Side-chain requirements of an antibody Fv against an ABM domain-containing protein

The target, an ABM domain-containing protein, has the sequence: MSATRFEVVATYTTLIGREADVLENLRALAEASRKEPGNLRYEYFQGVEDHSRIVILETYRTSEDFDAHRQTPHFQRIGAETIIPILESRTVSTFESHAD

The starting design, an antibody Fv, has the sequence: VH: EVQLVQSGAEVKKPGESLKISCKGSGYTFTDYSIGWVRQMPGKGLEWMGIIQLEKNVIRYSPSFQGQVTISADKSISTAYLQWSSLKASDTAMYYCARVAGGIYADKALDYWGQGTLVTVSS VL: QSVLTQPPSVSGAPGQRVTISCTGSSSLSEHEFVGHWYQQLPGTAPKLLIYGNNNRPSGVPDRFSGSKSGTSASLAITGLQSEDEADYYCQSFDFNRIRIVFGGGTKLTVL

Backbone model:
């Protein structure tokens, strides 16, 4: 085993009618997040059968890099202050993976 | 000098309506959310809901959804909590509080109003 | 069900150290947990005492401190004084349900 990675799966349910706002802000958040030295992947997807459902897949080198992600200005401004308040709910699952 | 000043105590009967206010000063009112907290006599703090003024988003705790209405008038820097039909069980102290943002203070209630005592009795 | 659980009361003598626990339910995420603390003196509104786990607002003495472990928070008061007799509440934000949650409160008695 050469390395482990820290995987994050976030599932959003948006408030009714706020789907486009969330996606627009996710575009900006994803762009900024991919520039973080510890981020290896940031992708987001909207449910075809339920447009209020959005899944975000994130990969970091370590769990500390995920903690650092949450402390960035772009996470605070776009994620915590703009996206989170217009969600109905969300879940976040984390796990380690092996890079081979 | 951030201040939240609430309207005065109310004595009401069951079935009456009521609207109480929370006026913010010393800061840019629309930059922060205002939350409402109930404290029943001798009990703890209960989260009621929040109005995010910049985004115009209102959210309620499930226990209070449909029971109260949260609103604001940005032109006078005032948030409101209102009941269409009061019950005796609504007797409590009601606080408004400013919700902080930022890395270290996220969702802390950094400034509180003095409280509005609402007494509902027959 | 309570998301944040506090003991109903704690007590200590002047000059002693006391701690107040705040235990988060398994529904909270360790990576997102942030604890805040409020002091409510008798007959007054609550006041922010500790924010962001371990930060003191201006005017709060350094004998008040906070910490977190996983989804649990702890408030420590050293050099206990009679004016510390109050109710203490922990608070966090449940990012999954998008709401603020309070602990049930702890009454501190100074003997």
């Amino acid at each position: 085993m050469s390395a482990t990675r820290f995987e994050v799966v976030a599932t959003y349910t948006t408030l009714i009618g706020r789907e486009a706002d969330v996606l627009e802000n996710l575009r900006a958040l994803a762009e900024a997040s991919r520039k973080e030295p510890g981020n290896l992947r940031y992708e987001y997807f909207q449910g075809v059968e339920d447009h209020s459902r959005i899944v975000i897949l994130e990969t970091y080198r370590t769990s500390e890099d995920f903690d650092a992600h949450r402390q960035t200005p772009h996470f605070q401004r776009i994620g915590a202050e703009t996206i989170i308040p217009i969600l109905e709910s969300r879940t976040v699952s984390t796990f380690e993976s092996h890079a081979d | 000098e951030v201040q939240l000043v609430q309207s005065g105590a109310e004595v009401k009967k069951p079935g009456e309506s009521l609207k109480i206010s929370c006026k913010g000063s010393g800061y840019t009112f629309t930059d922060y959310s205002i939350g409402w907290v109930r404290q029943m006599p001798g009990k703890g703090l209960e989260w009621m809901g929040i109005i995010q003024l910049e985004k115009n988003v209102i959210r309620y705790s499930p226990s209070f959804q449909g029971q109260v209405t949260i609103s604001a008038d940005k032109s006078i820097s005032t948030a409101y909590l209102q009941w269409s039909s009061l019950k005796a069980s609504d007797t409590a102290m009601y606080y408004c509080a400013r919700v902080a943002g930022g890395i270290y203070a996220d969702k802390a209630l950094d400034y509180w109003g003095q409280g509005t005592l609402v007494t509902v009795s027959s | 069900q309570s998301v944040l659980t506090q003991p109903p009361s704690v007590s200590g003598a002047p000059g002693q150290r006391v701690t107040i626990s705040c235990t988060g339910s398994s529904s909270l995420s360790e990576h997102e947990f942030v604890g805040h603390w409020y002091q409510q003196l008798p007959g007054t509104a609550p006041k922010l005492l500790i924010y962001g786990n371990n930060n003191r607002p201006s005017g709060v003495p350094d004998r008040f401190s906070g910490s977190k472990s996983g989804t649990s928070a702890s408030l420590a008061i050293t050099g206990l004084q009679s004016e510390d007799e109050a109710d203490y509440y922990c608070q966090s934000f449940d990012f999954n349900r998008i709401r603020i949650v309070f602990g049930g409160g702890t009454k501190l008695t100074v003997l």

The site spans a helical stretch of the target carrying Phe66, Asp67, Arg70, Gln76 and Glu81, a hydrophobic loop from Ile84 to Leu87, and the following strand, which carries Arg90. The heavy-chain CDR loops H2 and H3 meet the helices and the loop, light-chain CDR-L1 sits around target Arg70, and CDR-L3 lies against the loop and strand. Numbering is sequential along each chain and follows no antibody scheme. All structures and binding effects described here are computational predictions, not measurements.

As a variant of the starting design, heavy-chain Arg59 to Thr is predicted to be a weaker binder. The arginine, in CDR-H2, hydrogen-bonds to the backbone of target Leu87 and Glu88. Threonine is probably too short to do the same, although the mutant cannot be placed reliably on the target, so its contacts are unknown.

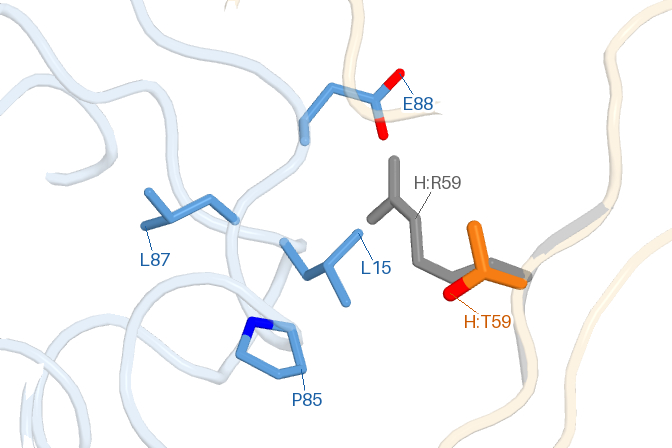
Heavy-chain Arg59 to Thr, overlaid on the earlier pose, with the old side chain in gray, the new one in orange, and target Leu15, Pro85, Leu87 and Glu88 in blue. Dashes in these pictures mark polar contacts in a single prediction; only those that persist from model to model count as bonds in the text.

The heavy-chain Ile103 to Ser form is expected to grip the target about as tightly as the starting design. Isoleucine, in CDR-H3, rests against target Gln71 and Gln76, whereas serine only grazes Gln76 and Glu81. The lost packing appears to contribute little, and the edit is not kept.

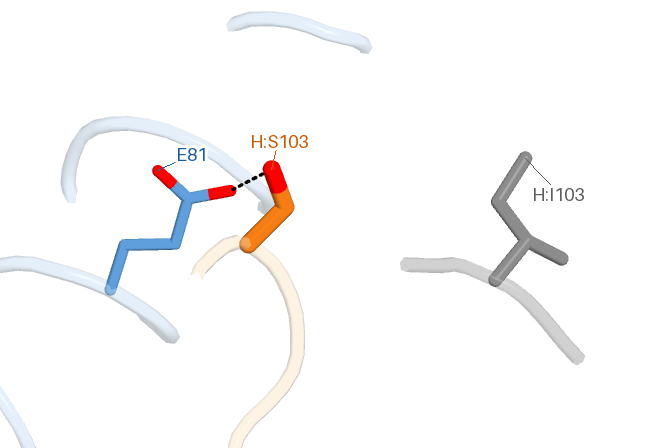
Heavy-chain Ile103 to Ser beside target Glu81, with the earlier binder overlaid on the new pose.

For light-chain Phe95 to Leu together with Asn96 to Asp, predicted binding deteriorates relative to the starting design. In CDR-L3, Phe95 lies against target Ile84 and Arg90, while Asn96 touches Arg90 and pairs with it through a backbone hydrogen bond. The mutant's placement is uncertain, so its contacts offer no explanation, and neither edit can be singled out.

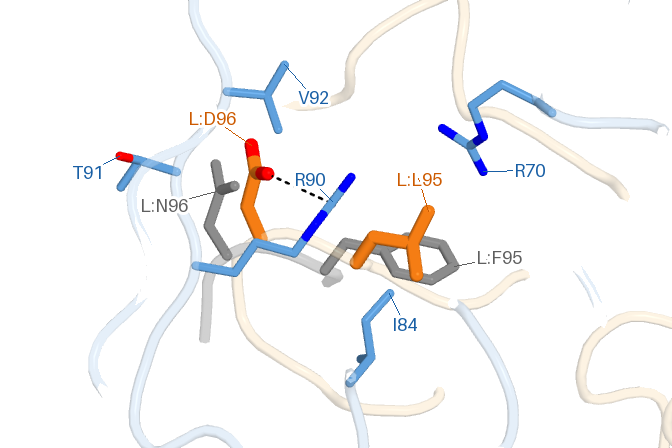
Light-chain Phe95 to Leu and Asn96 to Asp, with target Arg70, Ile84, Arg90, Thr91 and Val92.

Heavy-chain Gly101 to Lys is predicted to be a far stronger binder than the starting design. Glycine, in CDR-H3, hardly reaches target Glu81, whereas lysine lies against it. The added packing and a positive charge near this acidic residue plausibly both help, although no salt bridge appears. In CDR-H2, heavy-chain Lys55 gains a backbone hydrogen bond to target Arg18 and contact with Ile86, and heavy-chain Val57 now meets target Leu15. This mutant becomes the best design so far.

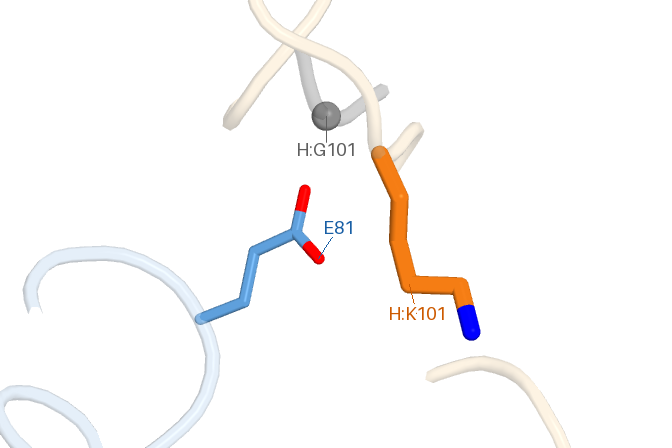
Heavy-chain Gly101 to Lys, with target Glu81.

The heavy-chain Tyr104 to Gly form is modelled to hold the target about as tightly as the best design so far. Tyrosine only brushes target Gln71, and glycine makes similarly faint contact with Gln71 and Gln76. This CDR-H3 ring seems dispensable, but removing it brings no clear gain, and Tyr104 stays.

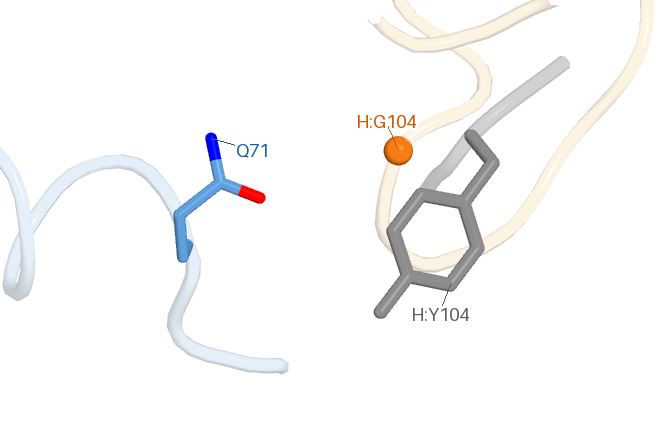
Heavy-chain Tyr104 to Gly, with target Gln71.

With heavy-chain Val57 to Ser and light-chain Asn96 to Glu, computed binding deteriorates sharply. Serine gives up the valine's hydrophobic contact with target Leu15, and nearby heavy-chain Lys55 loses its hold on target Arg18 and Ile86. Glutamate keeps the backbone pairing with target Arg90 but no longer packs against it. Either edit, or both, could account for the drop.

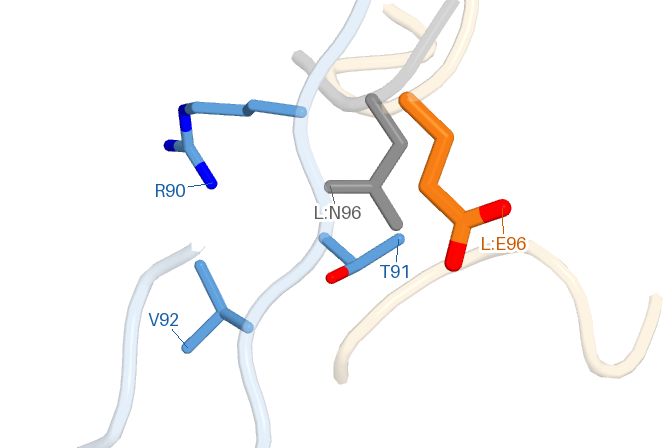
Light-chain Asn96 to Glu, with target Arg90, Thr91 and Val92.

As a variant of the best design so far, light-chain Phe95 to Leu alone is predicted to be a far weaker binder. Leucine still touches target Ile84 and Arg90, and the only contact lost is between heavy-chain Lys55 and target Ile86. The contacts hardly explain so large an effect; a broad aromatic ring may fill this space better than a branched side chain.

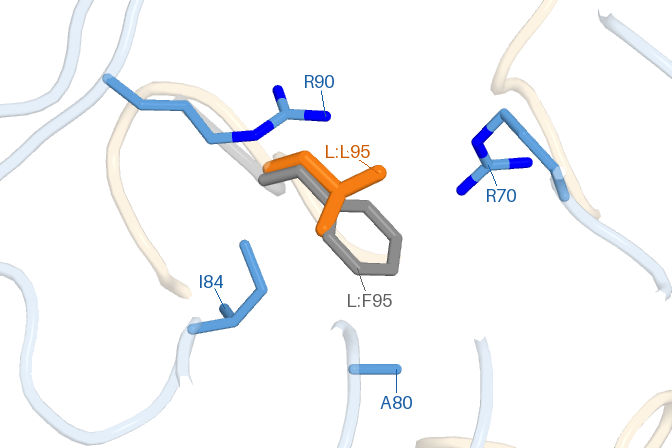
Light-chain Phe95 to Leu, with target Arg70, Ala80, Ile84 and Arg90.

The heavy-chain Lys107 to Val form is expected to grip the target much less tightly. Lysine reaches from CDR-H3 to hydrogen-bond with the backbone of target Ala80. Valine, short and without a side-chain donor, makes no lasting contact, which suggests that this position needs both reach and a hydrogen-bond donor.

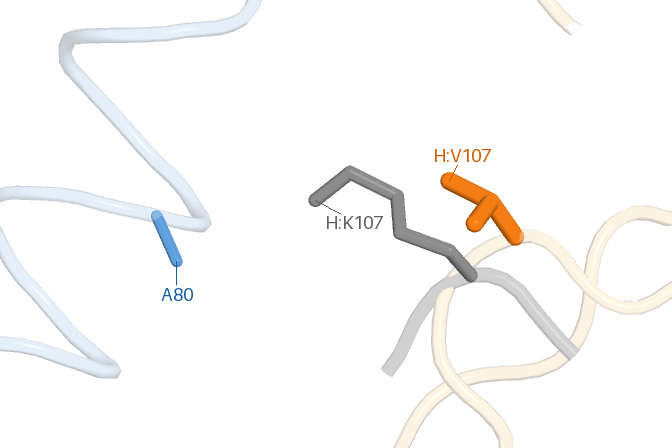
Heavy-chain Lys107 to Val, with target Ala80.

For heavy-chain Ile103 to Asp, predicted binding deteriorates. Packing against target Gln71 and Gln76 gives way to glancing contact with Pro73 and Gln76. Because serine loses the same packing without a clear penalty, the likelier cause is the negative charge, which is costly to strip of water and may be unwelcome near target Glu81.

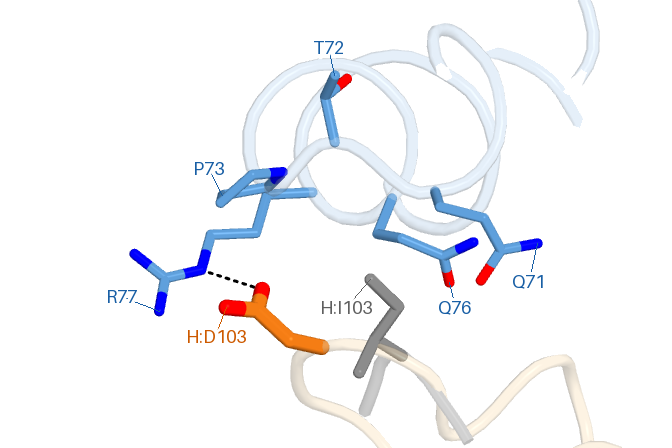
Heavy-chain Ile103 to Asp, with target Gln71, Thr72, Pro73, Gln76 and Arg77.

Light-chain His31 to Tyr is computed to be a weaker binder than the best design so far. In CDR-L1, tyrosine preserves the contact with target Phe66 and the backbone hydrogen bond to Arg70, and it also reaches Phe6. The histidine's hydrogen bond to target Asp67 is lost, however, and the extra aromatic packing apparently does not repay it.

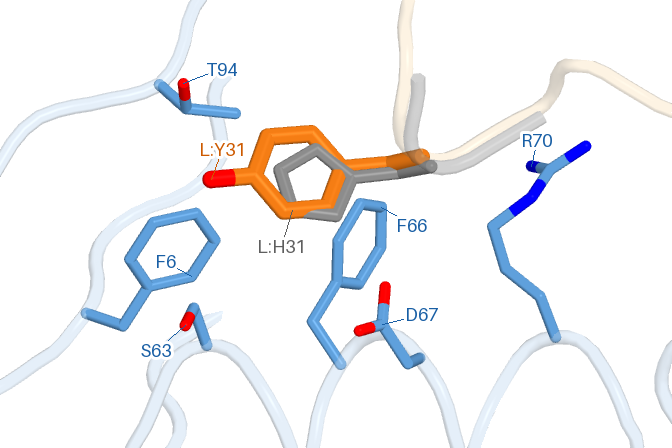
Light-chain His31 to Tyr, with target Phe6, Phe66, Asp67 and Arg70.

The light-chain Glu32 to Phe form is predicted to hold the target far less tightly. This CDR-L1 glutamate forms salt bridges with target Arg70 and Arg90. Phenylalanine lies against both arginines as well as target Phe66, Phe75 and Val92, but cannot balance the positive charge. Charge pairing seems to matter more here than broad hydrophobic contact.

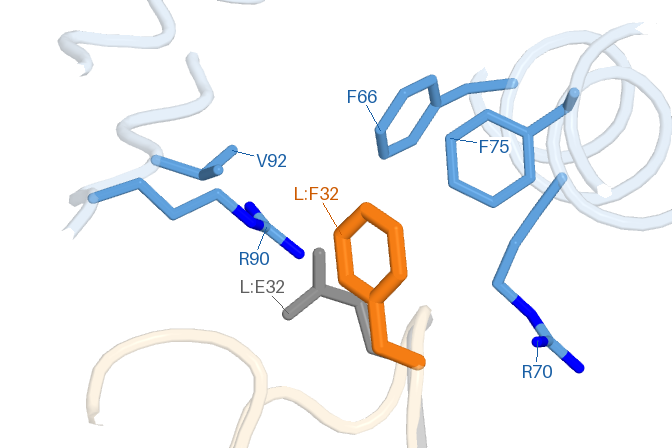
Light-chain Glu32 to Phe, with target Phe66, Arg70, Phe75, Arg90 and Val92.

With heavy-chain Gln52 to Phe, predicted binding improves. In the designs compared, both side chains extend from CDR-H2 onto target Pro85, but an aromatic face is generally a good partner for a proline ring, which may explain the gain. Nearby, heavy-chain Lys55 adds a salt bridge with target Asp21 and contact with Pro85, while light-chain Phe95 slips off target Arg90. The best design so far now carries heavy-chain Phe52 and Lys101.

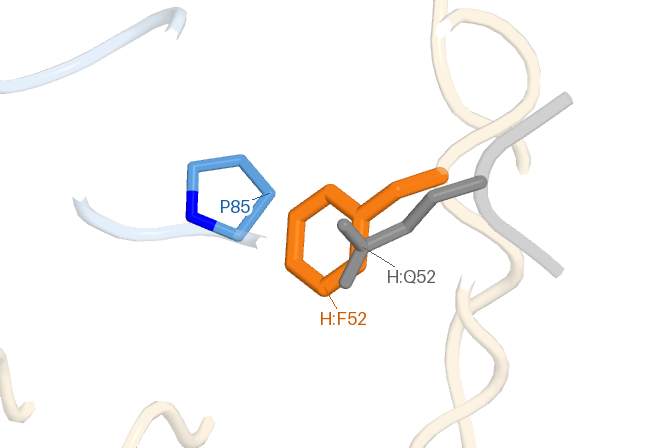
Heavy-chain Gln52 to Phe, with target Pro85.

As a variant of that design, heavy-chain Phe52 to Tyr with Gly102 to Pro is expected to be a far weaker binder. Tyrosine remains on target Pro85, but proline, which has no backbone NH, loses the glycine's backbone hydrogen bond to target Glu81. Heavy-chain Lys55 also lets go of target Asp21 and Pro85, and heavy-chain Asp106 loses a hydrogen bond to target Gln76. Proline may distort CDR-H3, though the two edits are not tested separately.

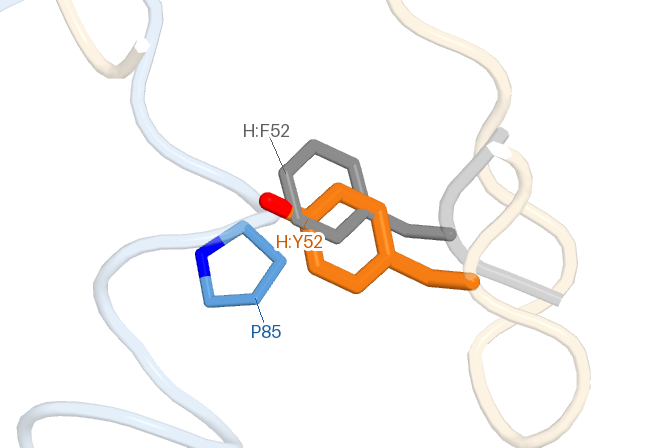
Heavy-chain Phe52 to Tyr, with target Pro85.

The light-chain Asn96 to Leu form is modelled to grip the target much less tightly. Backbone pairing with target Arg90 survives, but the asparagine's further hydrogen bond and packing with that arginine are exchanged for contact with target Thr91. A compact polar side chain that engages the arginine appears to suit this strand better than a hydrophobic one.

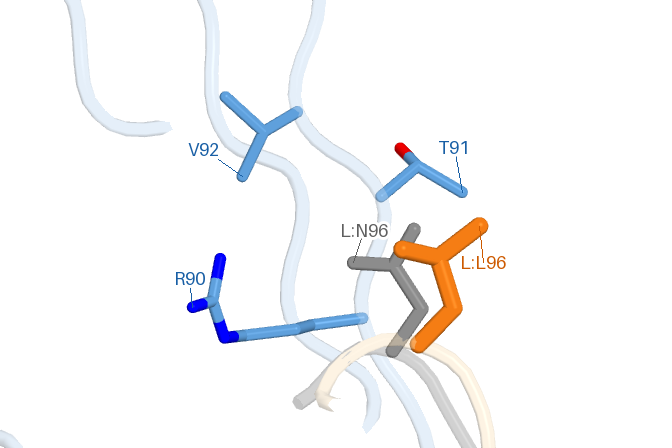
Light-chain Asn96 to Leu, with target Arg90, Thr91 and Val92.

For heavy-chain Asp106 to Gly, computed binding is essentially unchanged. The CDR-H3 aspartate touches and hydrogen-bonds to target Gln76, but also sits near the like charge of target Glu81. Glycine only skims Gln76, so the lost attraction and the relieved repulsion may cancel. The edit is not carried forward.

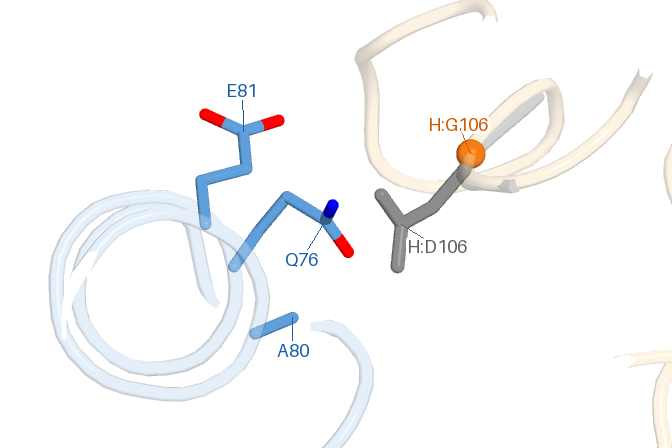
Heavy-chain Asp106 to Gly, with target Gln76, Ala80 and Glu81.

Heavy-chain Arg59 to Ser is predicted to be a weaker binder than the best design so far. Serine makes no stable contact, forfeiting the hydrogen bonds to the backbone of target Leu87 and Glu88 and the packing against Glu88. Together with the threonine mutant, this suggests that a short hydroxyl side chain cannot span the gap.

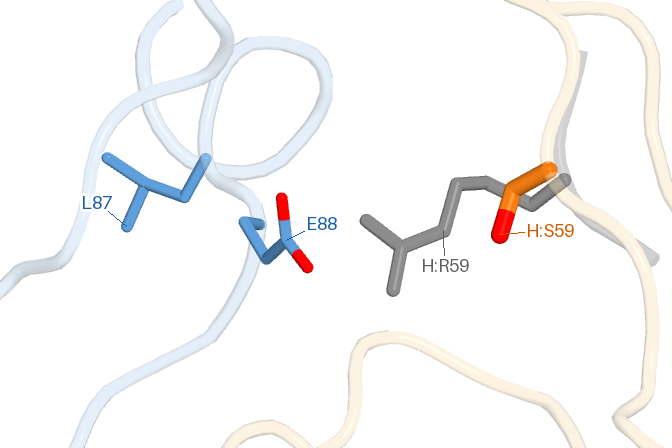
Heavy-chain Arg59 to Ser, with target Leu87 and Glu88.

The form combining light-chain Phe95 to Leu and Asn96 to Asp, this time alongside heavy-chain Phe52 and Lys101, is expected to hold the target less tightly. Leucine touches target Ile84 and Arg90, while aspartate keeps the backbone pairing and packing with Arg90 and replaces the side-chain hydrogen bond with a salt bridge. These contacts do not explain the decline. The leucine edit is unfavorable alone in an earlier design and may be responsible; the aspartate's own effect is unresolved.

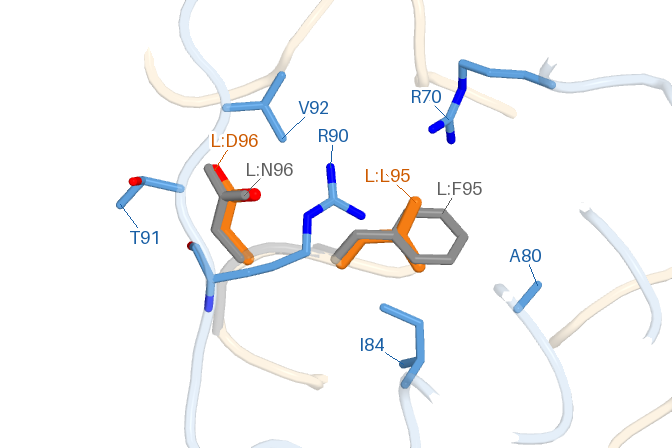
Light-chain Phe95 to Leu and Asn96 to Asp, with target Arg70, Ala80, Ile84, Arg90, Thr91 and Val92.

With heavy-chain Lys55 to Gln and Lys107 to Tyr, predicted binding improves. Glutamine gives up the salt bridge with target Asp21 and contact with Thr82, keeps its contacts with Arg18, Pro85 and Ile86, and adds a hydrogen bond to the Glu81 backbone. Tyrosine, unlike valine, preserves the hydrogen bond to the backbone of target Ala80, and it also lies against Ile84. Elsewhere, light-chain Phe95 gains a backbone hydrogen bond to target Arg90, and heavy-chain Ile103 leaves target Gln71 and Gln76. The gain cannot be assigned to either edit alone, and both are kept.

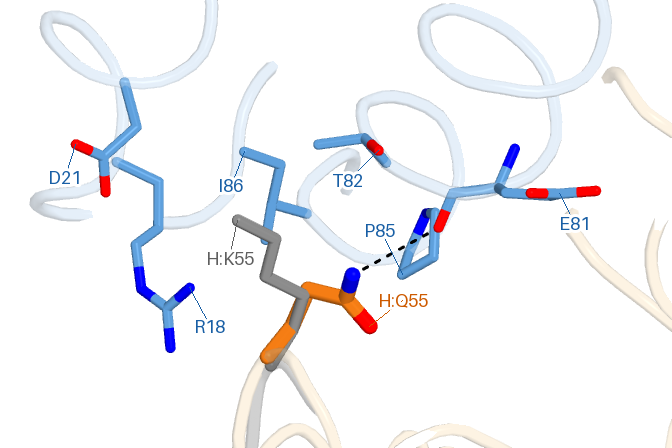
Heavy-chain Lys55 to Gln, with target Arg18, Asp21, Glu81, Thr82, Pro85 and Ile86.

This mutant is the best design overall and is predicted to bind far better than the starting design. It carries heavy-chain Gln52 to Phe, Lys55 to Gln, Gly101 to Lys and Lys107 to Tyr, with the light chain unchanged.

Its sequence is: VH: EVQLVQSGAEVKKPGESLKISCKGSGYTFTDYSIGWVRQMPGKGLEWMGIIFLEQNVIRYSPSFQGQVTISADKSISTAYLQWSSLKASDTAMYYCARVAKGIYADYALDYWGQGTLVTVSS VL: QSVLTQPPSVSGAPGQRVTISCTGSSSLSEHEFVGHWYQQLPGTAPKLLIYGNNNRPSGVPDRFSGSKSGTSASLAITGLQSEDEADYYCQSFDFNRIRIVFGGGTKLTVL

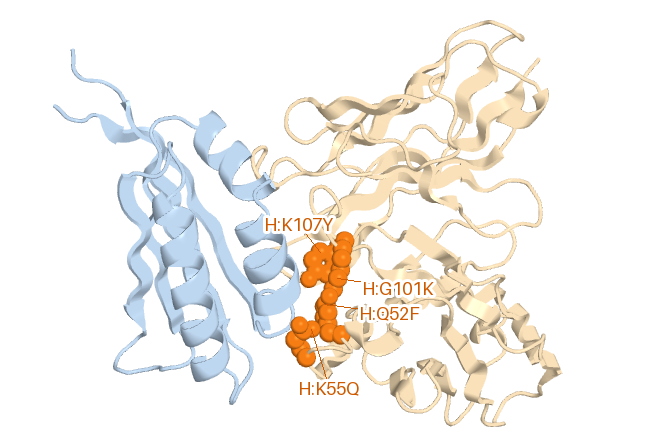
The whole final complex, with the target in pale blue, the binder in pale orange, and side chains that differ from the start as orange spheres.

Against this target, the predictions favor a heavy chain that combines packing with hydrogen bonds to the target's backbone between Ala80 and Glu88. They favor lysine at heavy-chain 101 beside target Glu81, phenylalanine at 52 on target Pro85, and long hydrogen-bond donors at 59 (arginine) and 107 (lysine or tyrosine). Glutamine at 55, valine at 57 and glycine at 102 are supported only by paired edits. Heavy-chain 103, 104 and 106 each tolerate a smaller residue.

In the light chain, the predictions favor glutamate at 32 between target Arg70 and Arg90, histidine at 31 bonded to target Asp67, phenylalanine at 95 on target Ile84, and asparagine at 96 along target Arg90. They disfavor hydrophobic replacements at light-chain 32 and 96, tyrosine at 31 and leucine at 95, as well as short side chains at heavy-chain 59 and 107 and aspartate at 103. Where a side chain already supplies a well-matched charge or hydrogen bond, trading it for more packing is generally predicted to weaken binding.